# Reading the interface of a glutathione transferase minibinder

The starting design is a 67-residue helical minibinder that rests its first two helices, and the loop between them, against a glutathione transferase from Hypsibius exemplaris. Every structure and binding effect described here is computed, so however plausible it seems, none has been measured.

Target sequence: MPSSQPNYNYKLTYFDARGAAELSRFILAYAGVPYQDIRVPRDQWAALKPKTLFRQLPFLEIDGRPFGQSVAFARLLAKKYNLAGATDEEQAHVDAIIDYQKDMTQAIRKWHMEKDEAVKATLQEEYFRTTAPEHLDVLQSHLKGHFFASSGVTFADFAIAIFLGNMLRRNAAALDKHAALKEHLERVNSLPGIKEWIARRPETEN

Starting binder sequence: MSELRKRALDLHNRIFPEFRRVFGPQSKKFYRFRALLAAVYEAPEEEREEIIAIIREFEAELEEALR

This is the structural model for those sequences.
Amino acid sequence: MPSSQPNYNYKLTYFDARGAAELSRFILAYAGVPYQDIRVPRDQWAALKPKTLFRQLPFLEIDGRPFGQSVAFARLLAKKYNLAGATDEEQAHVDAIIDYQKDMTQAIRKWHMEKDEAVKATLQEEYFRTTAPEHLDVLQSHLKGHFFASSGVTFADFAIAIFLGNMLRRNAAALDKHAALKEHLERVNSLPGIKEWIARRPETEN
Amino acid sequence: MSELRKRALDLHNRIFPEFRRVFGPQSKKFYRFRALLAAVYEAPEEEREEIIAIIREFEAELEEALR
């Protein structure tokens, strides 16, 4: 029998960065689903911004239908490709990990957006010495063996791997006391589809 | 990792892209195949030969579909 699955025309629009688009890119890469990876030059954003659903990037189009808010449409994709959790309760746990990743990102934004480089360096050092280990302790306590859901791989694993990868780019020693998370990062980055995407994706600062 | 776990993982990863392509990323068959990954990592050593045998059953199903 041929597959009953529809062939969607996906367009994902963001800046030339991993950032908020990378979670959806991981989902589509793992699913083996083609999409247009549209990367908007910064000097074209001002003209595009008022035409977007939320005055923000990224946005996703599915057969021309627009979706805004990166985690919301990543969850839509995750549900389509059986990456959202096997049961309603497991989906709630998966969503909690996604929301916790957002909390951890917010703590990084407090120093990452600092304009004074000396103050930024001080806040960054304090973050990696105090806040980061505490957040990572909590995160690691939610691993269900090798993944964050008992059923196996979900988009929570992708969100966490992307976050941890960015954390290591900022501080190569960040996971030295969290071996299970370091192993989880390596595991997710080695998944079929993900591994190939990482090898071919553009190199970007963010 | 044990040699048998490495073999199971390597076999699962090798089959994965073509299985996904042939049966589709949303299919129940692919989801059942994907779900074995947890068992590949978690199974006790004495069960690993059985895990490999199950992966080979999926491989045979793929080969039949490609005929």

From the binder's first helix, Asn13, Phe16 and Arg20 meet target Pro192 and the stretch from Tyr30 to Gly32. In the loop, Pro25 and Gln26 lie against target Tyr81 and its surroundings. The second helix runs from Tyr31, beside target Asn82, to Tyr41 and Glu42, beside target His146.

Each variant is built on the current lead, the best design up to that point, and compared with it. Mutated residues always belong to the binder.

## Variant 1: Phe16 to Val, Arg20 to His, Arg34 to Gln, Leu37 to Pro

Phe16 lies against target Tyr30 and Pro192, and Leu37 against target Phe147. Arg20 and Arg34 both hydrogen-bond to the target backbone. What follows from replacing all four?

Prediction: The modelled interface deteriorates sharply, and the binder cannot be placed reliably. Proline may disrupt the second helix and valine offers less surface than phenylalanine, but the effects cannot be separated.

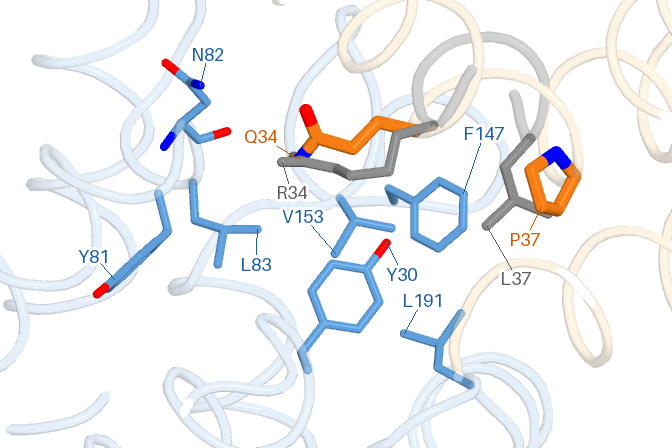
Arg34 to Gln and Leu37 to Pro, overlaid on the earlier pose near target Tyr30, Asn82 and Phe147, with old side chains gray, new ones orange and target residues blue. Each close-up shows one of several predicted models, with close polar atoms joined by dashes; only those that persist from model to model count as bonds in the text.

## Variant 2: Tyr41 to Met

Tyr41, in the second helix, nestles against target His146, Phe147 and Arg187. Can methionine do the same job?

Prediction: This variant is predicted to bind far more weakly, with no dependable pose. A flexible chain probably cannot replace a flat ring among aromatic and arginine side chains.

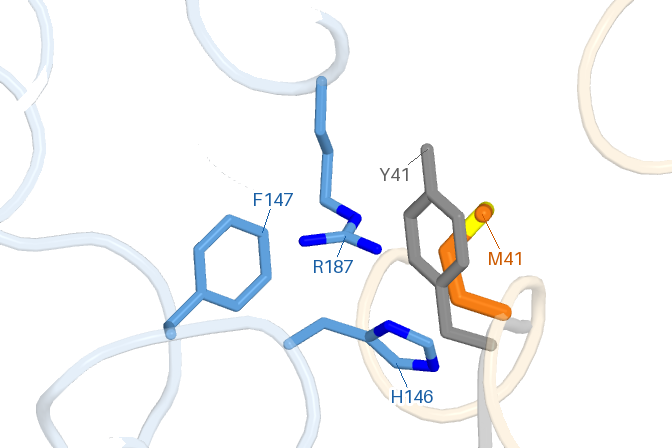
Tyr41 to Met, with target His146, Phe147 and Arg187.

## Variant 3: Arg34 to Gln

Arg34, in the second helix, touches target Tyr30 and Leu83 and hydrogen-bonds to the backbone of target Tyr81, Asn82 and Val153. How does a shorter, uncharged residue fare?

Prediction: The mutation is predicted to boost binding, and this variant becomes the current lead. Gln34 keeps only the Tyr30 contact and the Asn82 backbone bond. Elsewhere, binder Arg5 gains a hydrogen bond to target His146 and Glu42 reaches target Gly145, while Gln26 stops leaning on target Lys80. The smaller residue may let the binder settle differently.

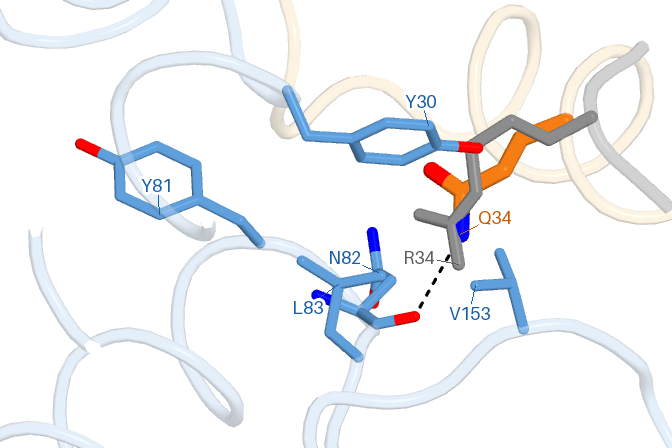
Arg34 to Gln, with target Tyr30, Tyr81, Asn82, Leu83 and Val153.

## Variant 4: Asn13 to Asp, Tyr31 to Leu, Ala35 to Gly, Glu42 to Asp

Asn13 rests on target Pro192 and Tyr31 on target Asn82. Ala35 grazes target Ser151, while Glu42 hydrogen-bonds to target His146. How does this combination compare?

Prediction: It is far inferior by the score and yields no trustworthy pose. A new charge beside Pro192 or the loss of the Tyr31 ring could be responsible, though neither is isolated.

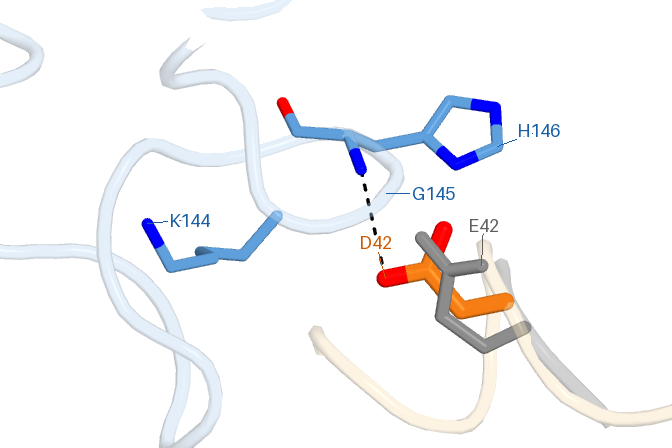
Glu42 to Asp, with target Lys144, Gly145 and His146.

## Variant 5: Leu37 to Ile, Ile54 to Gln

Leu37 sits against target Phe147, whereas Ile54, in the third helix, has no lasting contact with the target. What does changing both do?

Prediction: The pair is predicted to be beneficial, giving a new current lead. Ile37 still meets Phe147, and Gln54 stays off the interface. Binder Gln34 trades its earlier contacts for a hydrogen bond to target Tyr30, and the bond from binder Arg5 disappears. These shifts do not clearly explain the gain, and neither mutation can claim it alone.

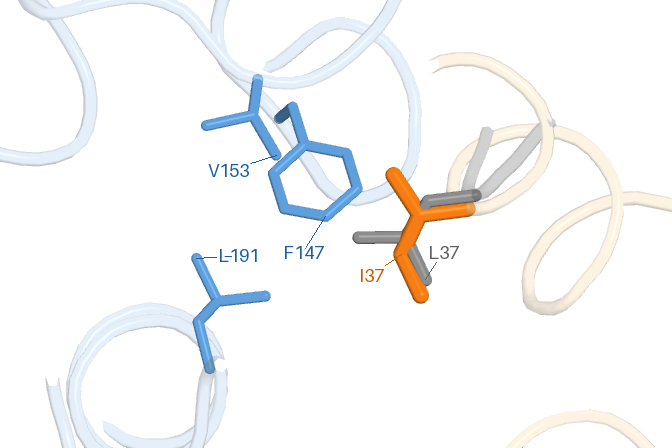
Leu37 to Ile, with target Phe147, Val153 and Leu191.

## Variant 6: Pro17 to Glu

Pro17, in the first helix, makes no steady contact with the target. What happens when it becomes an acid?

Prediction: Binding is predicted to be weaker. Glu17 lands close to target Glu196, so repulsion between like charges is the likely cause.

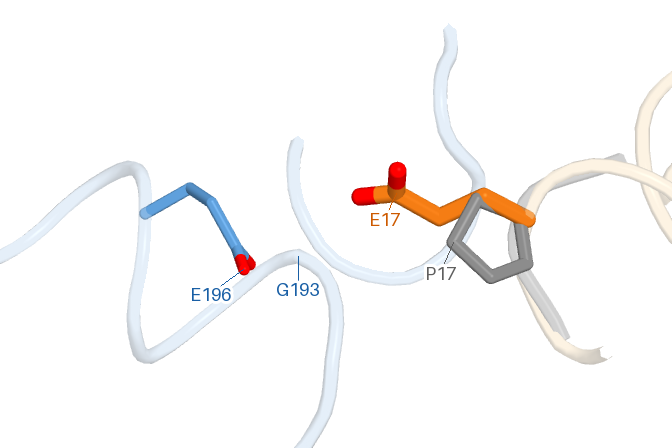
Pro17 to Glu, with target Gly193 and Glu196.

## Variant 7: Ala35 to Gly, Glu42 to Asp, Arg48 to Ile, Ile51 to Val

Ala35 brushes target Ser151, and Glu42 hydrogen-bonds to both the side chain and backbone of target His146. Arg48 and Ile51, in the third helix, do not engage the target. What is the net effect?

Prediction: This variant is predicted to bind more tightly and becomes the current lead. Asp42 keeps the His146 bonds and also touches target Gly145, while the other positions remain marginal or out of contact. The shorter acid may fit this target loop more snugly, but the credit is shared. Gly35 and Asp42 also appeared in variant 4, which suggests that its trouble came from Asp13 or Leu31.

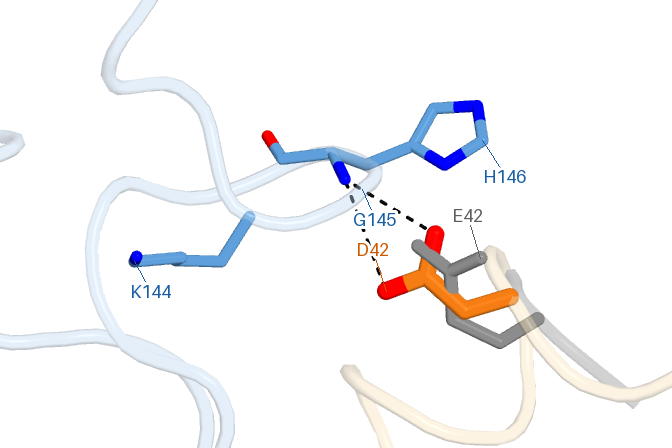
Glu42 to Asp, with target Lys144, Gly145 and His146.

## Variant 8: Phe16 to Tyr, Gln26 to Asp, Gly35 to Ala, Ala38 to Asn

Phe16 covers target Tyr30 and Pro192. Gln26 touches target Gln5 and Tyr81 and hydrogen-bonds to the Lys80 backbone. Gly35 and Ala38 skim the target loop around Ser151. How do these substitutions play out?

Prediction: They are predicted to diminish binding greatly, and no reliable pose emerges. Added polarity at position 16 or bulk at 38 might be at fault.

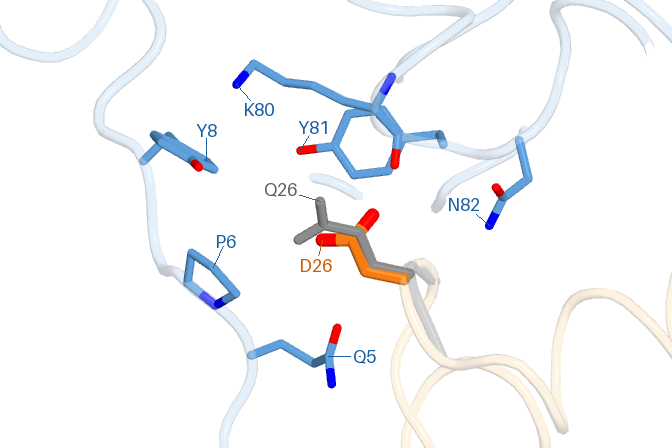
Gln26 to Asp, overlaid on the earlier pose near target Gln5, Lys80, Tyr81 and Asn82.

## Variant 9: Tyr41 to Phe

Tyr41 presses against target His146, Phe147 and Arg187. Does its hydroxyl matter?

Prediction: Removing it is predicted to be deleterious, though less so than the earlier change to methionine. Phe41 touches the same residues, so the contacts do not explain the loss. The hydroxyl may suit the polar surroundings of His146 and Arg187.

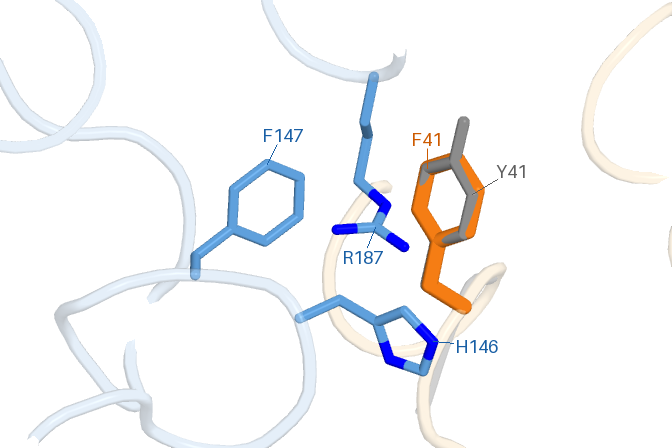
Tyr41 to Phe, with target His146, Phe147 and Arg187.

## Variant 10: Phe16 to Ile, Gln26 to Asp

Phe16 spans target Tyr30 and Pro192, while Gln26 meets target Gln5, Tyr81 and the Lys80 backbone. What do a branched side chain and an acid bring?

Prediction: The modelled interface deteriorates greatly. Ile16 keeps Pro192 but loses Tyr30. Asp26 forms a salt bridge with Lys80 and stays on Tyr81, but gives up Gln5 and the backbone bond. Binder Arg20 gains a bond to the target Ala31 backbone, and Asp42 slips off target Gly145. The new polar contacts apparently cannot offset the losses.

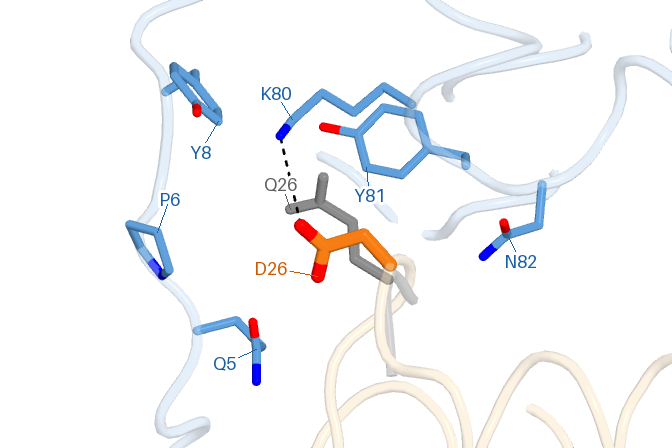
Gln26 to Asp, with target Gln5, Lys80, Tyr81 and Asn82.

## Variant 11: Asp42 to Thr

Asp42 lies against target Gly145 and hydrogen-bonds to target His146. Can threonine stand in?

Prediction: Much weaker binding is predicted. Thr42 only grazes His146, and the hydrogen bonds vanish. A carboxylate, which both Glu and Asp supply, seems needed to engage the histidine and its backbone together.

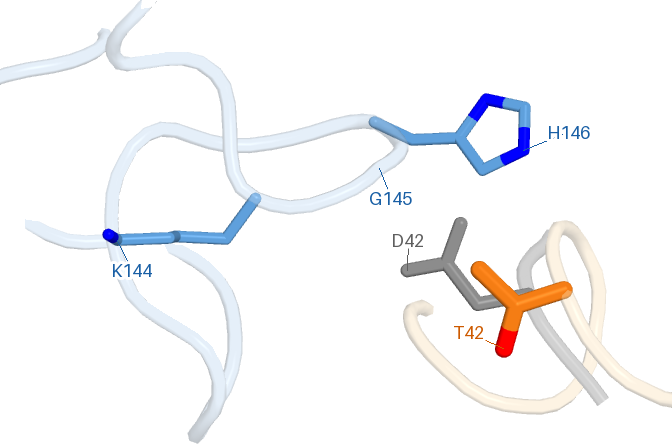
Asp42 to Thr, with target Lys144, Gly145 and His146.

## Variant 12: Asn13 to His, Phe16 to Leu, Gln26 to Leu, Tyr31 to Arg

Asn13 and Phe16 share target Pro192, Gln26 bonds to the target Lys80 backbone, and Tyr31 rests on target Asn82. What happens when all are exchanged?

Prediction: The set is predicted to be strongly deleterious, leaving the binder's position uncertain. Losing both aromatic rings and a hydrogen-bonding side chain may weaken several patches at once.

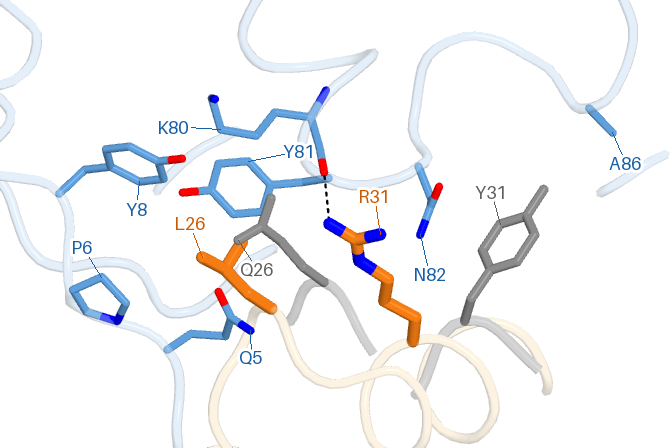
Gln26 to Leu and Tyr31 to Arg, with target Gln5, Lys80, Tyr81, Asn82 and Ala86.

## Variant 13: Gln26 to Tyr, Tyr31 to Ser

Gln26 touches target Gln5 and Tyr81 and bonds to the Lys80 backbone, while Tyr31 covers target Asn82. What if the loop gains a ring and the helix gives one up?

Prediction: By the score, this variant is far inferior. Tyr26 lies against target Gln5, Pro6 and Lys80, and its backbone bonds to Gln5, but the Tyr81 contact and Lys80 bond are gone. Ser31 still touches Asn82, presumably with less surface. Either mutation could account for the drop.

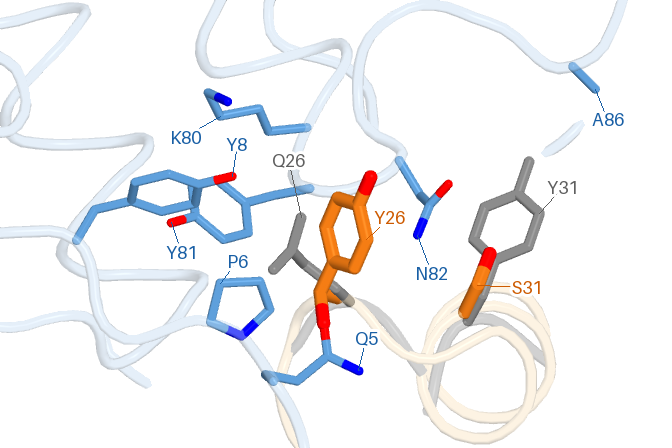
Gln26 to Tyr and Tyr31 to Ser, with target Gln5, Pro6, Lys80, Tyr81 and Asn82.

## Variant 14: Phe16 to Tyr, Tyr31 to Lys

Phe16 contacts target Tyr30 and Pro192, and Tyr31 contacts target Asn82. How do an added hydroxyl and a positive charge fare?

Prediction: The variant is predicted to bind much more weakly and has no settled pose. The hydroxyl may fit poorly in a nonpolar contact, or lysine may be a poor substitute for a ring.

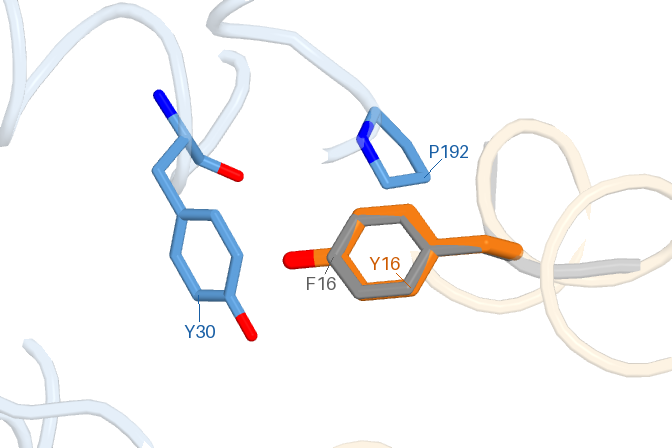
Phe16 to Tyr, overlaid on the earlier pose beside target Tyr30 and Pro192.

## Variant 15: Gln26 to Ile, Gln34 to Pro, Ala38 to Gly, Tyr41 to Phe

Gln26 bonds to the target Lys80 backbone and Gln34 to target Tyr30. Ala38 lightly touches target Phe147, which Tyr41 also contacts. What results from this less polar set?

Prediction: The modelled interface deteriorates severely, with no credible placement. Phe41 was already unfavorable alone, and proline and glycine probably destabilize the second helix.

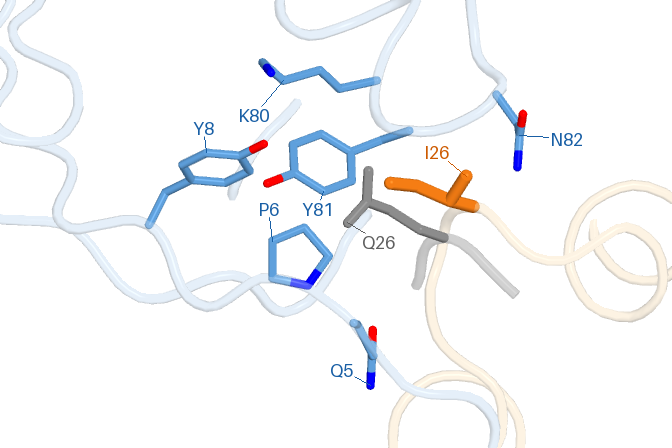
Gln26 to Ile, with target Gln5, Lys80, Tyr81 and Asn82.

## Variant 16: Phe16 to Leu, Gly24 to Ala, Ser27 to Val, Ala38 to Gly

Phe16 sits on target Tyr30 and Pro192. Gly24 and Ser27, in the loop, brush target Gln5, and Ala38 skims target Phe147 and Ser150 to Gly152. How does this group compare?

Prediction: It is predicted to diminish binding sharply, and the pose is unresolved. Every variant replacing Phe16 has fared similarly, though always with other mutations. An altered loop shape could also contribute.

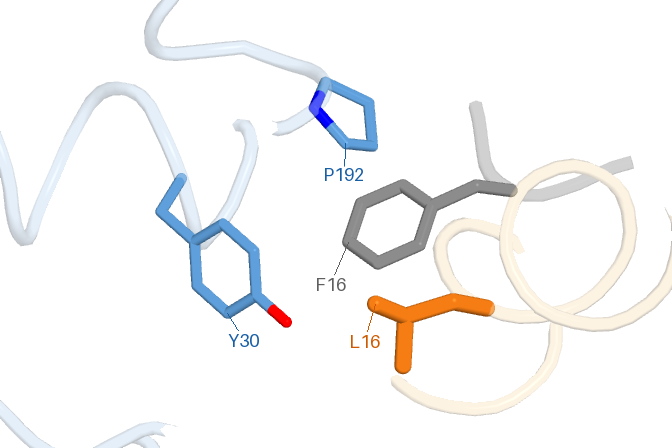
Phe16 to Leu, with target Tyr30 and Pro192.

## Variant 17: Pro25 to Ala, Tyr31 to Phe

Pro25, in the loop, lies against target Ala31 and Tyr81, and binder Tyr31 against target Asn82. What do these modest changes do?

Prediction: The pair is predicted to be deleterious. Ala25 keeps its partners and adds a backbone bond to target Gln5, while Phe31 keeps Asn82 and reaches target Ala86. The contacts do not explain the decline, which may reflect a looser loop or the missing hydroxyl.

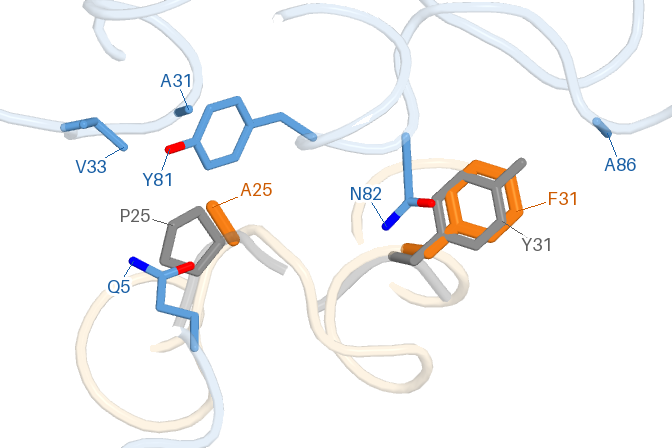
Pro25 to Ala and Tyr31 to Phe, with target Gln5, Ala31, Tyr81, Asn82 and Ala86.

## Variant 18: Gln26 to Ser

Gln26 leans on target Gln5 and Tyr81 and bonds to the Lys80 backbone. What does a smaller polar residue do here?

Prediction: The mutation is predicted to be about neutral, and the current lead stays. Ser26 loses the packing but keeps the Lys80 bond, and its own backbone bonds to target Asn82. Hydrogen bonding may matter more than size here.

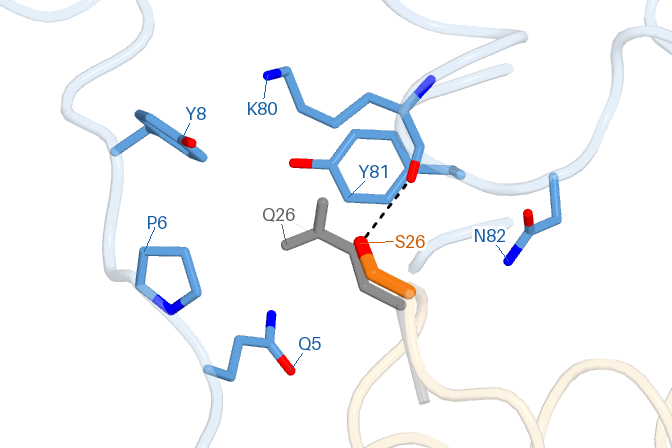
Gln26 to Ser, with target Gln5, Lys80, Tyr81 and Asn82.

## The final design

The best design is variant 7, which is predicted to bind far more tightly than the start and has a confidently modelled interface. It carries Arg34 to Gln, Ala35 to Gly, Leu37 to Ile, Glu42 to Asp, Arg48 to Ile, Ile51 to Val and Ile54 to Gln.

Final binder sequence: MSELRKRALDLHNRIFPEFRRVFGPQSKKFYRFQGLIAAVYDAPEEEIEEVIAQIREFEAELEEALR

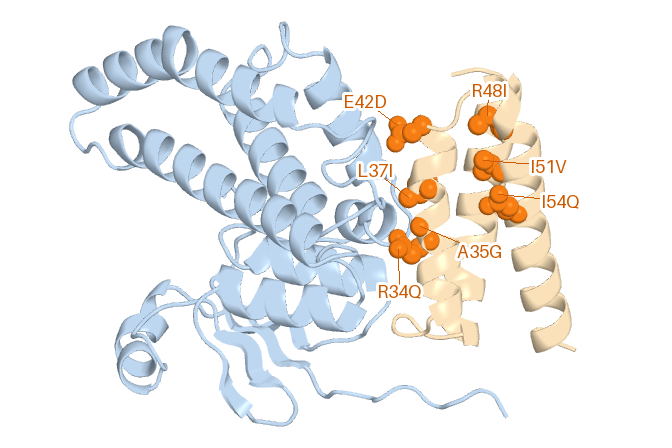
The final complex, with the target pale blue, the binder pale orange and the side chains that differ from the start as orange spheres.

## What this target wants from a binder

The clearest preferences come from single mutations in the second helix. The predictions favor tyrosine at binder position 41, against target His146, Phe147 and Arg187, and an acid at 42 to hydrogen-bond with His146. At 34, near target Tyr30, they prefer glutamine to arginine. In the loop, position 26 accepts glutamine or serine, both of which bond to the target Lys80 backbone.

With less certainty, since these positions changed only in combinations, the predictions favor Phe16 against target Tyr30 and Pro192, Tyr31 on target Asn82, and isoleucine or leucine at 37 against target Phe147. Asn13, Arg20 and Pro25 complete the modelled interface and are best retained.

The predictions argue against an acid at 17 near target Glu196, threonine at 42, methionine or phenylalanine at 41, and probably proline within the second helix. An added contact, even a salt bridge, does not by itself mean tighter predicted binding.